# Fitting a helical minibinder to a nucleotidyl transferase domain

A protein surface that mixes oily side chains, charges and exposed backbone poses a difficult chemical problem. A binder has to cover the nonpolar parts closely, yet any polar group it takes away from water needs a new partner. The site considered here, on a bacterial polymerase nucleotidyl transferase domain-containing protein, spread such a mixture across strands, helices and loops.

Target sequence: MKDIGQAPISQKEREGISRAVRALKRHFPIEKVILFGSKARGNYDIDSDIDVLLITSRLLHWKEEKAVVEMLFDIGMEYDLIFSPLFATRDEWEGGIFTKFPIYREIIKEGAFIA

Starting minibinder, 74 residues: MRYLRYIQAFLVALRYLVSVGDDEAIERFLEALESGMSAERAFEMFAARLEEKARTDPAAREALEDVRRIVYGR

Backbone model:
Amino acid sequence: MKDIGQAPISQKEREGISRAVRALKRHFPIEKVILFGSKARGNYDIDSDIDVLLITSRLLHWKEEKAVVEMLFDIGMEYDLIFSPLFATRDEWEGGIFTKFPIYREIIKEGAFIA
Amino acid sequence: MRYLRYIQAFLVALRYLVSVGDDEAIERFLEALESGMSAERAFEMFAARLEEKARTDPAAREALEDVRRIVYGR
């Protein structure tokens, strides 16, 4: 897995992602954030979503997930970006059930660690 | 993105199935994902399983409500 500095994204995208990650970690129990999908691969349109895996220290209540989505929408509006979050707990990601999903291999192979 | 919503919903359904020990259903759903079944078709399959369980299990009904909220935005 590469680092966000190696991801093929614009400076505006870097700033928006940095702003989003700081805000999310301040308000929610998010341990890791990983960029994946077309933005991590570099085969994207300017309008492509910013797909982010949010790895949490505990299972979030659906109202907490909604609050995350709303925060990402507000920041996205400021930076003209569209965030698409995927939630998994640390236990699900590290050797758990999520490792069985085909998207897990995509994220490991092509993803970029943000924080 | 509709694909990520299906993946999120799969995780909710699998958490429920693990909690009740329905190993056969777990194995079938994981095999479907590994075999390349479309996300929409896999969603239909596990939603039907949850609906069946929800007739008698309040935890399955809560999981089904979560799944519907994720996919349909309710």

All structures and outcomes described here came from computation, and none was measured in an experiment. Each variant was made by mutating the baseline, meaning the best binder up to that point, and was then compared with it.

## Variant 1: Q8M+L11Q+R15E

Three mutations fell in binder helix 1. Q8 had rested against target L86 and F87 and hydrogen-bonded to the F87 backbone, L11 had touched target F101, and R15 had met target L59 while forming a salt bridge with E92.

The variant came out far behind in the prediction, with no reliable placement on the target. Reversing the charge opposite E92 was a plausible cause, although the three effects could not be separated.

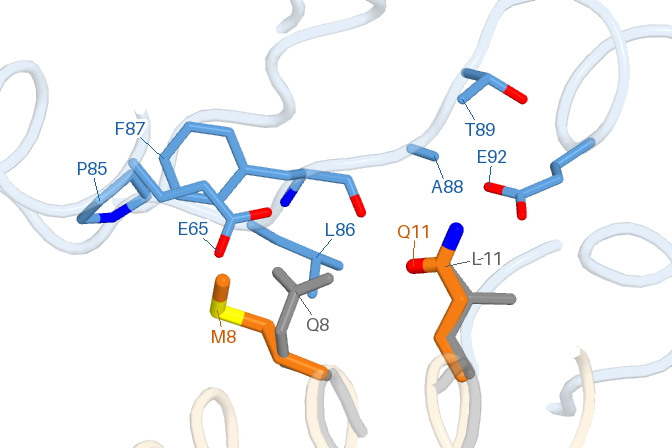
Q8M and L11Q are overlaid on the earlier pose near target L86, F87 and E92, with old side chains gray, new ones orange and target residues blue. Each close-up shows one of several predicted models, with close polar atoms joined by dashes; only those that persist from model to model count as bonds in the text.

## Variant 2: E34Y

Binder E34, in helix 2, had only grazed target K100 before tyrosine replaced it. The prediction put this variant behind the baseline. Its binding geometry was uncertain, so no contact could explain the loss.

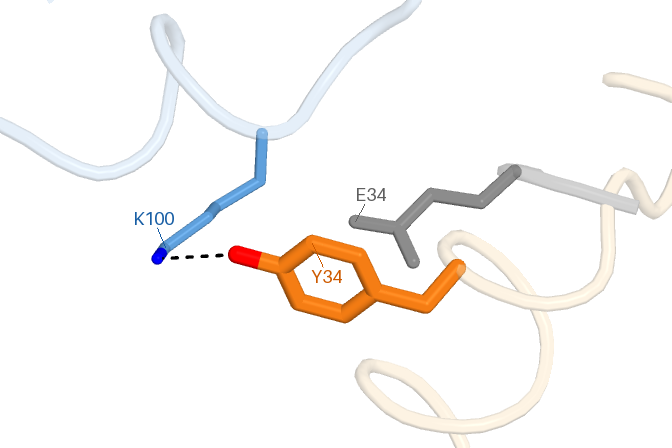
E34Y is shown beside target K100.

## Variant 3: Q8W+L33H+R69V

These mutations involved three binder helices. Q8 in helix 1 had bonded to the target F87 backbone, L33 in helix 2 had covered target F101, and R69 in helix 4 had leaned on target W62.

The combination fell far behind, and no dependable pose emerged. Tryptophan may have been too bulky, histidine too polar or valine too short, but none was tested alone.

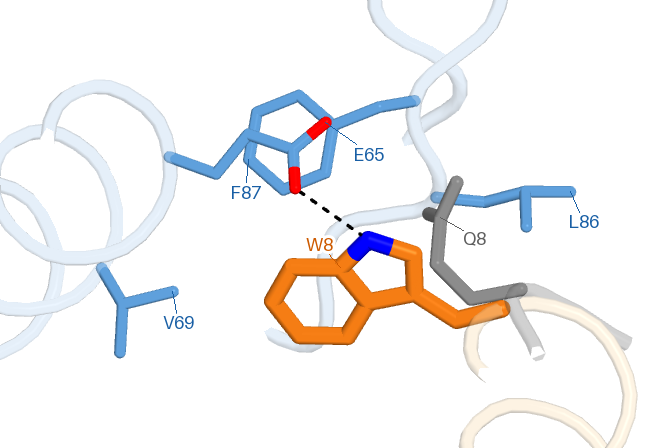
Q8W appears with target E65, V69, L86 and F87.

## Variant 4: Q8K

Lysine replaced binder Q8, which had lain along target L86 and F87 and bonded to the backbone there. This single mutation came out behind in the prediction and left the pose unresolved. A neutral amide can both donate and accept hydrogen bonds, so glutamine probably suited the strand better than a charged group that only donates and is costly to bury.

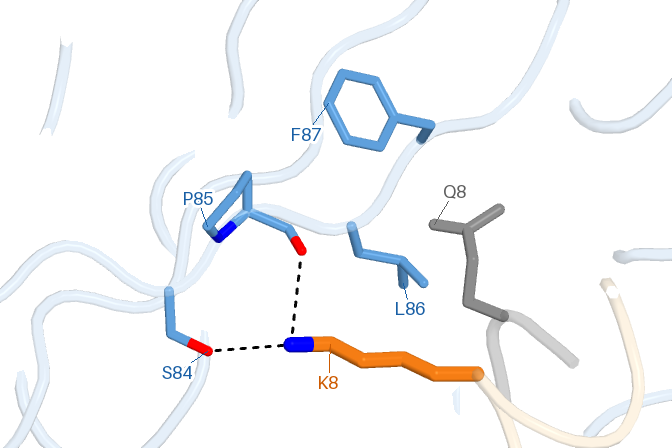
Q8K is drawn against target S84, P85, L86 and F87.

## Variant 5: L11K

Binder L11, which had touched the ring of target F101 from helix 1, became lysine. The variant ranked behind the baseline.

K11 made a salt bridge with target E92, hydrogen-bonded to the F87 backbone and contacted F98, but it no longer reached F101. The new polar bonds apparently did not repay the lost nonpolar contact and the cost of stripping water from a charge.

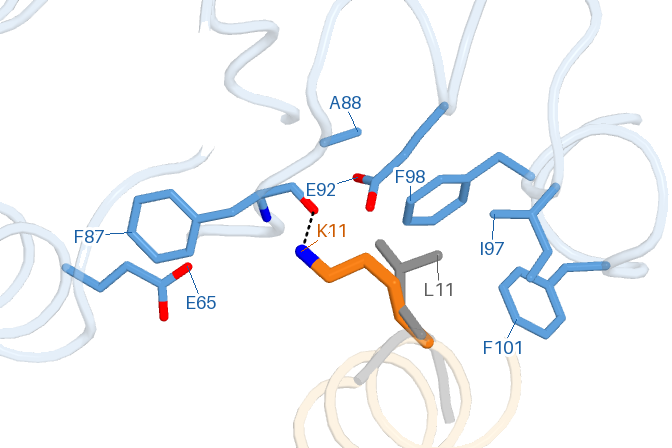
L11K is shown among target F87, E92, F98 and F101.

## Variant 6: L30K

In binder helix 2, lysine took the place of L30, a neighbor of target I97 and K100. In the prediction, the variant trailed the baseline. K30 kept no lasting contact with the target, perhaps because its charge favored water over a position between an oily isoleucine and another lysine.

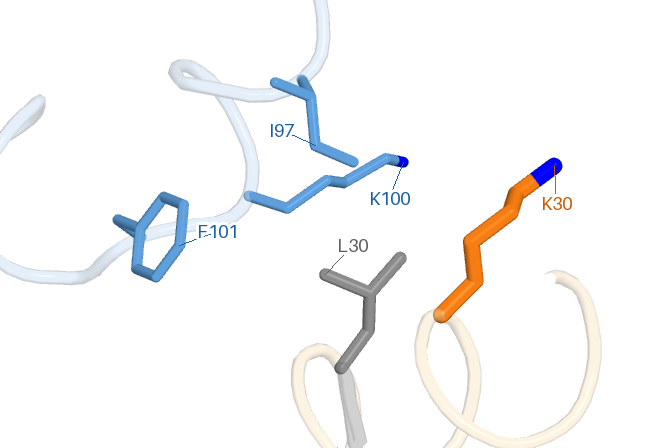
L30K appears near target I97, K100 and F101.

## Variant 7: L4S

Binder L4, early in helix 1, had nestled against target F36 and S84. Changing it to serine put the design behind, with no trustworthy pose. A small polar side chain presumably could not cover the F36 ring as leucine had.

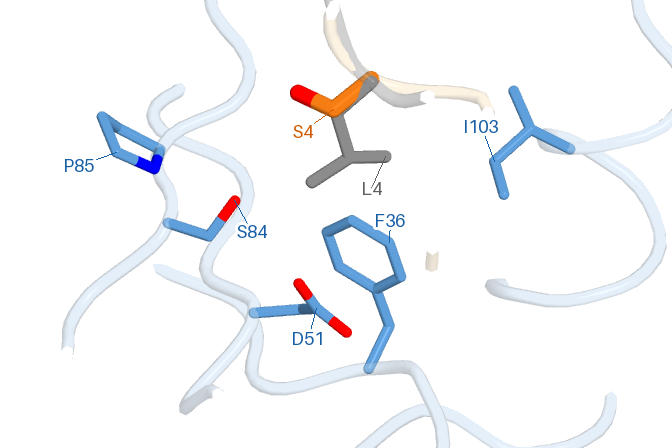
L4S is drawn with target F36, D51 and S84.

## Variant 8: E34V

Valine replaced binder E34, which had made only glancing contact with target K100. This variant came out behind in the prediction. V34 had no persistent partner on the target, and a short, beta-branched residue may also have suited the helix less well.

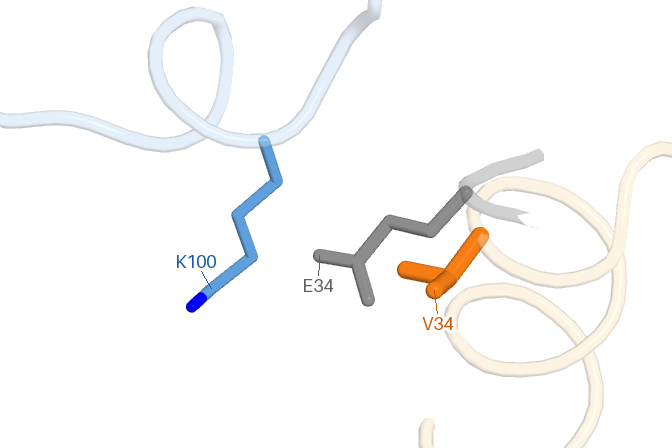
E34V is shown opposite target K100.

## Variant 9: L33D

Aspartate was substituted for binder L33, which had pressed against target F101 from helix 2. The result fell behind the baseline. D33 merely brushed target K100, and the likely cost was the loss of a nonpolar partner for the F101 ring.

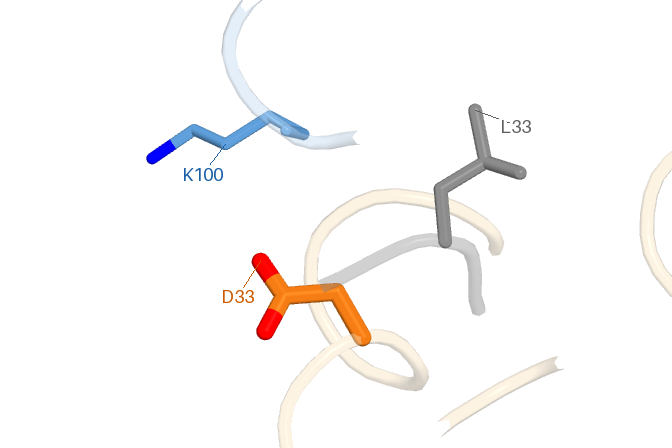
L33D appears beside target K100, with the old binder overlaid on the new pose.

## Variant 10: Q8L+L30D+R69F

Before these mutations, binder Q8 had bonded to the target F87 backbone, binder L30 had met target I97 and K100, and binder R69 had lain against target W62.

The prediction placed the variant far behind and gave no credible docking arrangement. Leucine could not supply glutamine's side-chain hydrogen bond, and aspartate was probably a poor neighbor for I97, but each mutation's share remained unknown.

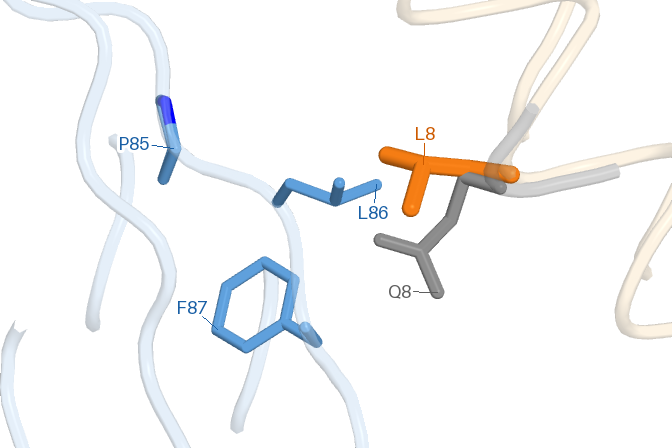
Q8L is overlaid on the earlier pose beside target P85, L86 and F87.

## Variant 11: M1S

The binder's first residue, a loop methionine in faint contact with target D49 and S84, became serine. This variant came out ahead in the prediction, and M1S was carried into the new baseline. S1 touched the same two residues just as lightly, so the contacts did not explain the gain.

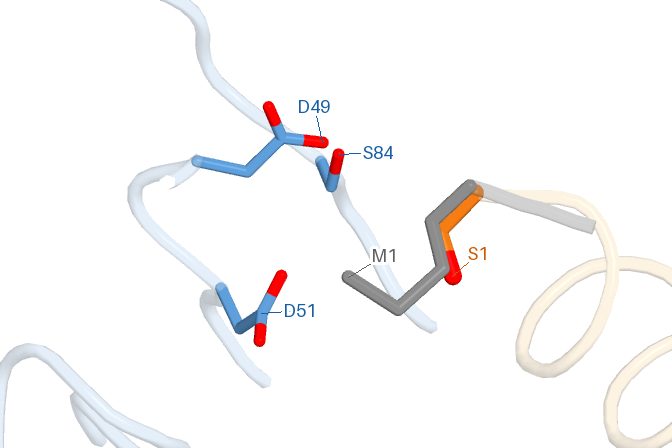
M1S is shown with target D49, D51 and S84.

## Variant 12: I7V

Binder I7 had sat against target L86 and F101, and valine shortened this helix 1 side chain by one carbon. The design moved ahead and became the baseline, now carrying M1S+I7V. V7 kept both partners, which suggested a more comfortable fit within the existing interface.

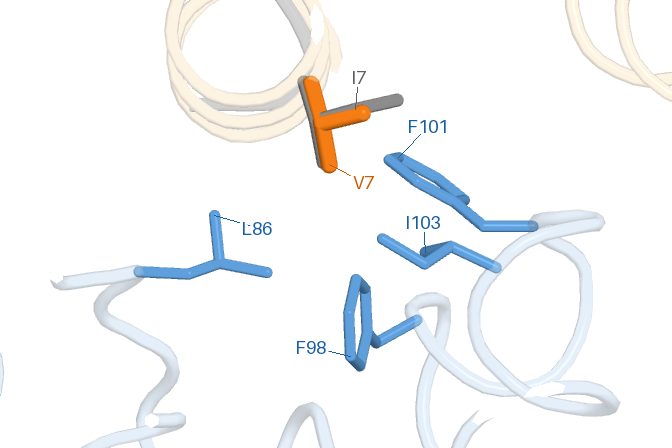
I7V appears among target L86, F98, F101 and I103.

## Variant 13: F29L

Leucine replaced binder F29, a helix 2 residue with no sustained target contact. The prediction left this variant behind. L29 did not engage the target either, so any explanation was indirect: the ring may have helped hold the binder's helices in position.

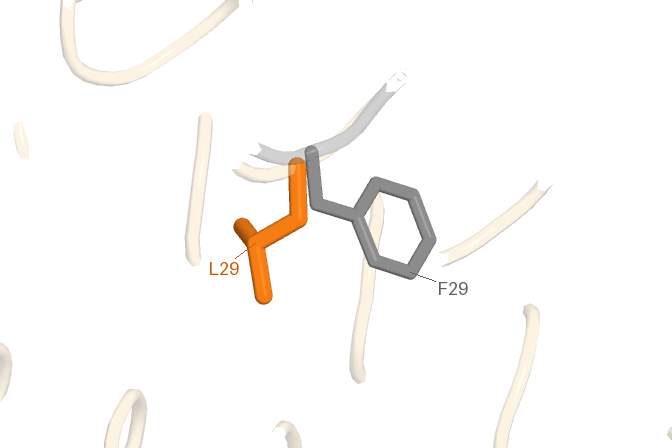
F29L is shown with no target residue close enough to draw.

## Variant 14: E34Y

Binder E34, still only skimming target K100, was changed to tyrosine on the baseline containing M1S+I7V. The variant came out ahead in the prediction, and Y34 was kept.

Y34 hydrogen-bonded to the backbone of target K100 and lay against P102, a pairing of aromatic ring and proline that is common in proteins. Binder L11, V18 and L33 gained contacts with target E92, I97 and P102, respectively, while binder L30 lost target I97. The same mutation had fallen behind in variant 2, so its value depended on context. Perhaps the two intervening mutations let the binder settle where tyrosine could reach its partners.

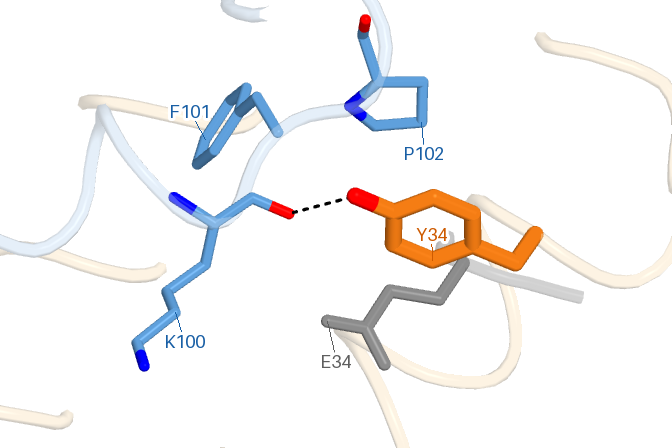
E34Y is drawn beside target K100, F101 and P102.

## Variant 15: V7I

Binder V7, in contact with target L86 and F101, was returned to isoleucine. The reversal finished behind the baseline, so valine stayed. I7 had the same partners, and binder Y34 even added a contact with target K100. Crowding by the extra carbon was possible, but the contacts alone did not account for the loss.

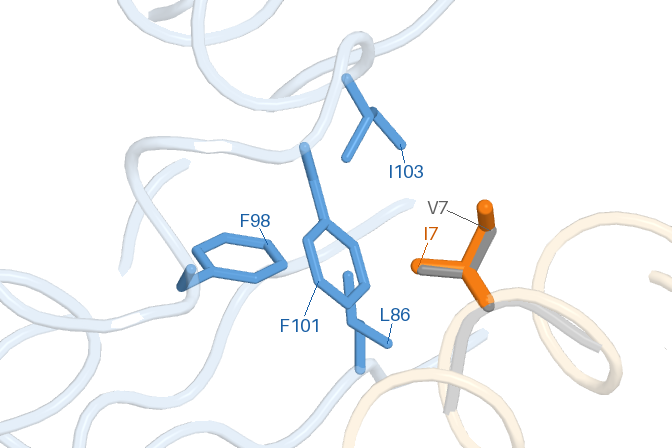
V7I is shown among target L86, F98, F101 and I103.

## Variant 16: F29L+Y34H+V67A

Binder Y34 had bonded to the target K100 backbone and rested on P102, whereas binder F29 and V67, the latter in helix 4, had no regular target partners. Together, the mutations came out behind in the prediction.

H34 preserved both of tyrosine's interactions, and L29 and A67 stayed clear of the target, but binder V18 lost target I97. F29L was a reasonable suspect given variant 13, although this combination did not isolate it.

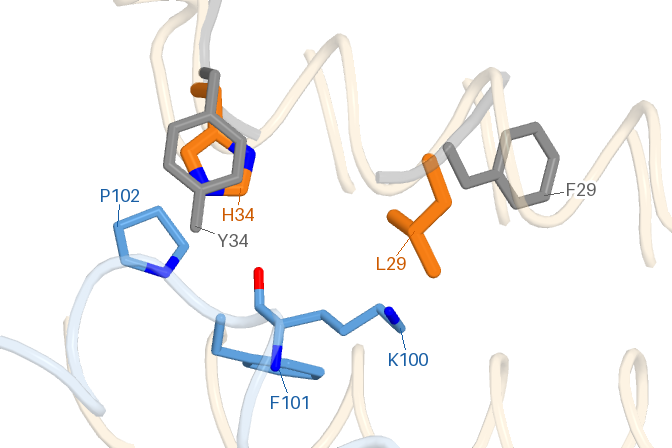
Y34H and F29L appear with target K100, F101 and P102.

## Variant 17: V7I+F10L+L14A

One side chain in binder helix 1 grew while two shrank. All three old residues had touched target F101, with V7 also meeting target L86 and L14 meeting target I97. The prediction put this variant ahead, and all three mutations entered the baseline.

I7 now contacted target L86 and I103, L10 only brushed F101, and A14 retained I97 and F101. Binder F29 newly reached target F101 as well. The smaller residues at 10 and 14 may have opened room around that ring, which could explain why isoleucine was accommodated here after losing to valine in variants 12 and 15. The gain could be credited only to the set.

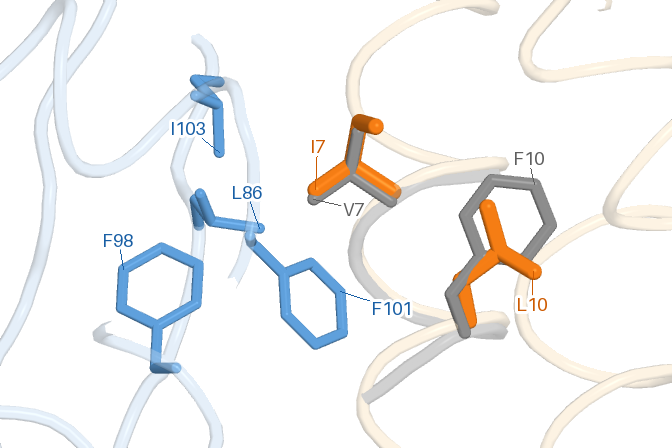
V7I and F10L are drawn with target L86, F98, F101 and I103.

## Variant 18: L4Y

Tyrosine replaced binder L4, which by then contacted target F36, D51 and S84. The variant landed behind the baseline. Y4 kept F36 and D51, exchanged S84 for target I103 and added a hydrogen bond to D51. That bond may not have offset the cost of fitting a larger ring or partly burying a carboxylate. With serine also behind, leucine appeared to offer a suitable size and polarity.

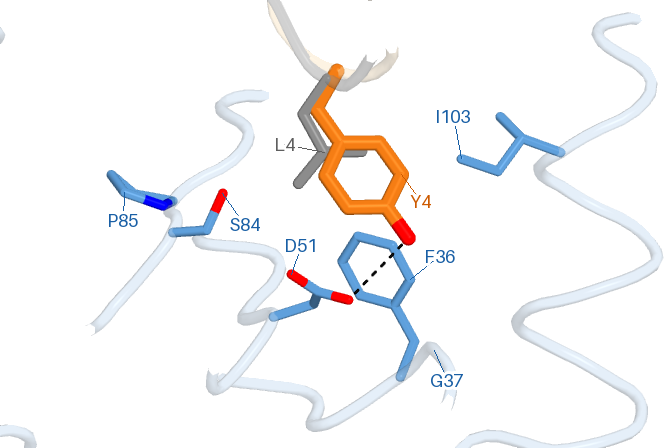
L4Y is shown near target F36, D51, S84 and I103.

## Variant 19: Y34H

Histidine alone replaced binder Y34, the partner of target P102 and the K100 backbone. The two designs came out about level in the prediction, and the baseline kept tyrosine. H34 reproduced both interactions, suggesting that either polar ring could serve. This also pointed toward F29L or V67A as the liability in variant 16, although the baseline had since changed.

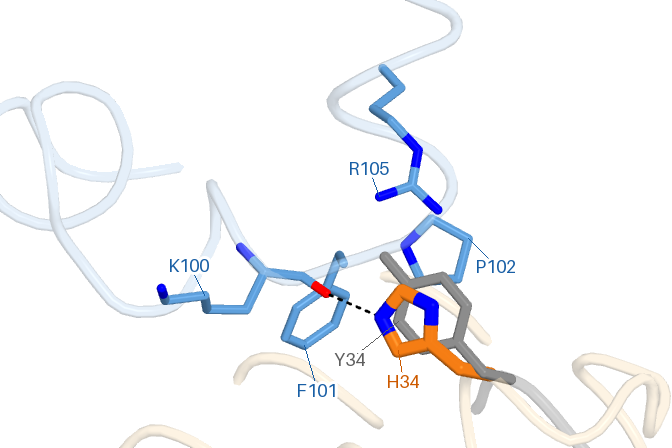
Y34H appears with target K100, F101, P102 and R105.

## The resulting design

Variant 17 was the best overall and came out far ahead of the start in the prediction, with a confidently modelled interface. It carried M1S+F10L+L14A+E34Y, position 7 having returned to isoleucine. In this complex, the backbone of binder S1 hydrogen-bonded to target S84.

Final sequence: SRYLRYIQALLVAARYLVSVGDDEAIERFLEALYSGMSAERAFEMFAARLEEKARTDPAAREALEDVRRIVYGR

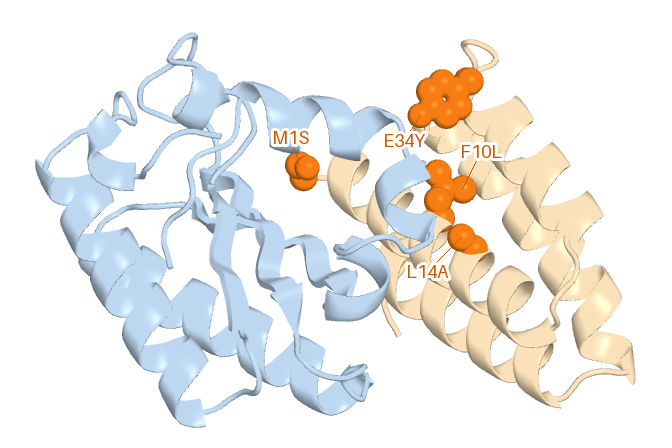
The whole final complex is shown with the target pale blue, the binder pale orange and side chains that differ from the start as orange spheres.

## What this target wants from a binder

The predictions favored a nonpolar enclosure around target F101, built from binder L11, A14, F29 and L33. Binder L4 extended the interface to target F36, binder I7 to target L86 and I103, and binder V18 and L30 to target I97. Sizes were best chosen together: valine was preferred at binder position 7 alongside F10 and L14, but isoleucine with the smaller L10 and A14 ranked higher still.

The favored polar contacts included two hydrogen bonds to target backbone. Glutamine at binder position 8 met target F87, and, in a suitable background, tyrosine or histidine at position 34 met target K100 while covering P102. The best design also retained binder R15 opposite target E92 and binder R69 against target W62, though neither was tested alone.

The predictions disfavored lysine at binder positions 8, 11 and 30, aspartate at 33, serine or tyrosine at 4, valine at 34 and leucine at 29. An added hydrogen bond or salt bridge was no assurance of stronger predicted binding when it came at the expense of a well-placed leucine.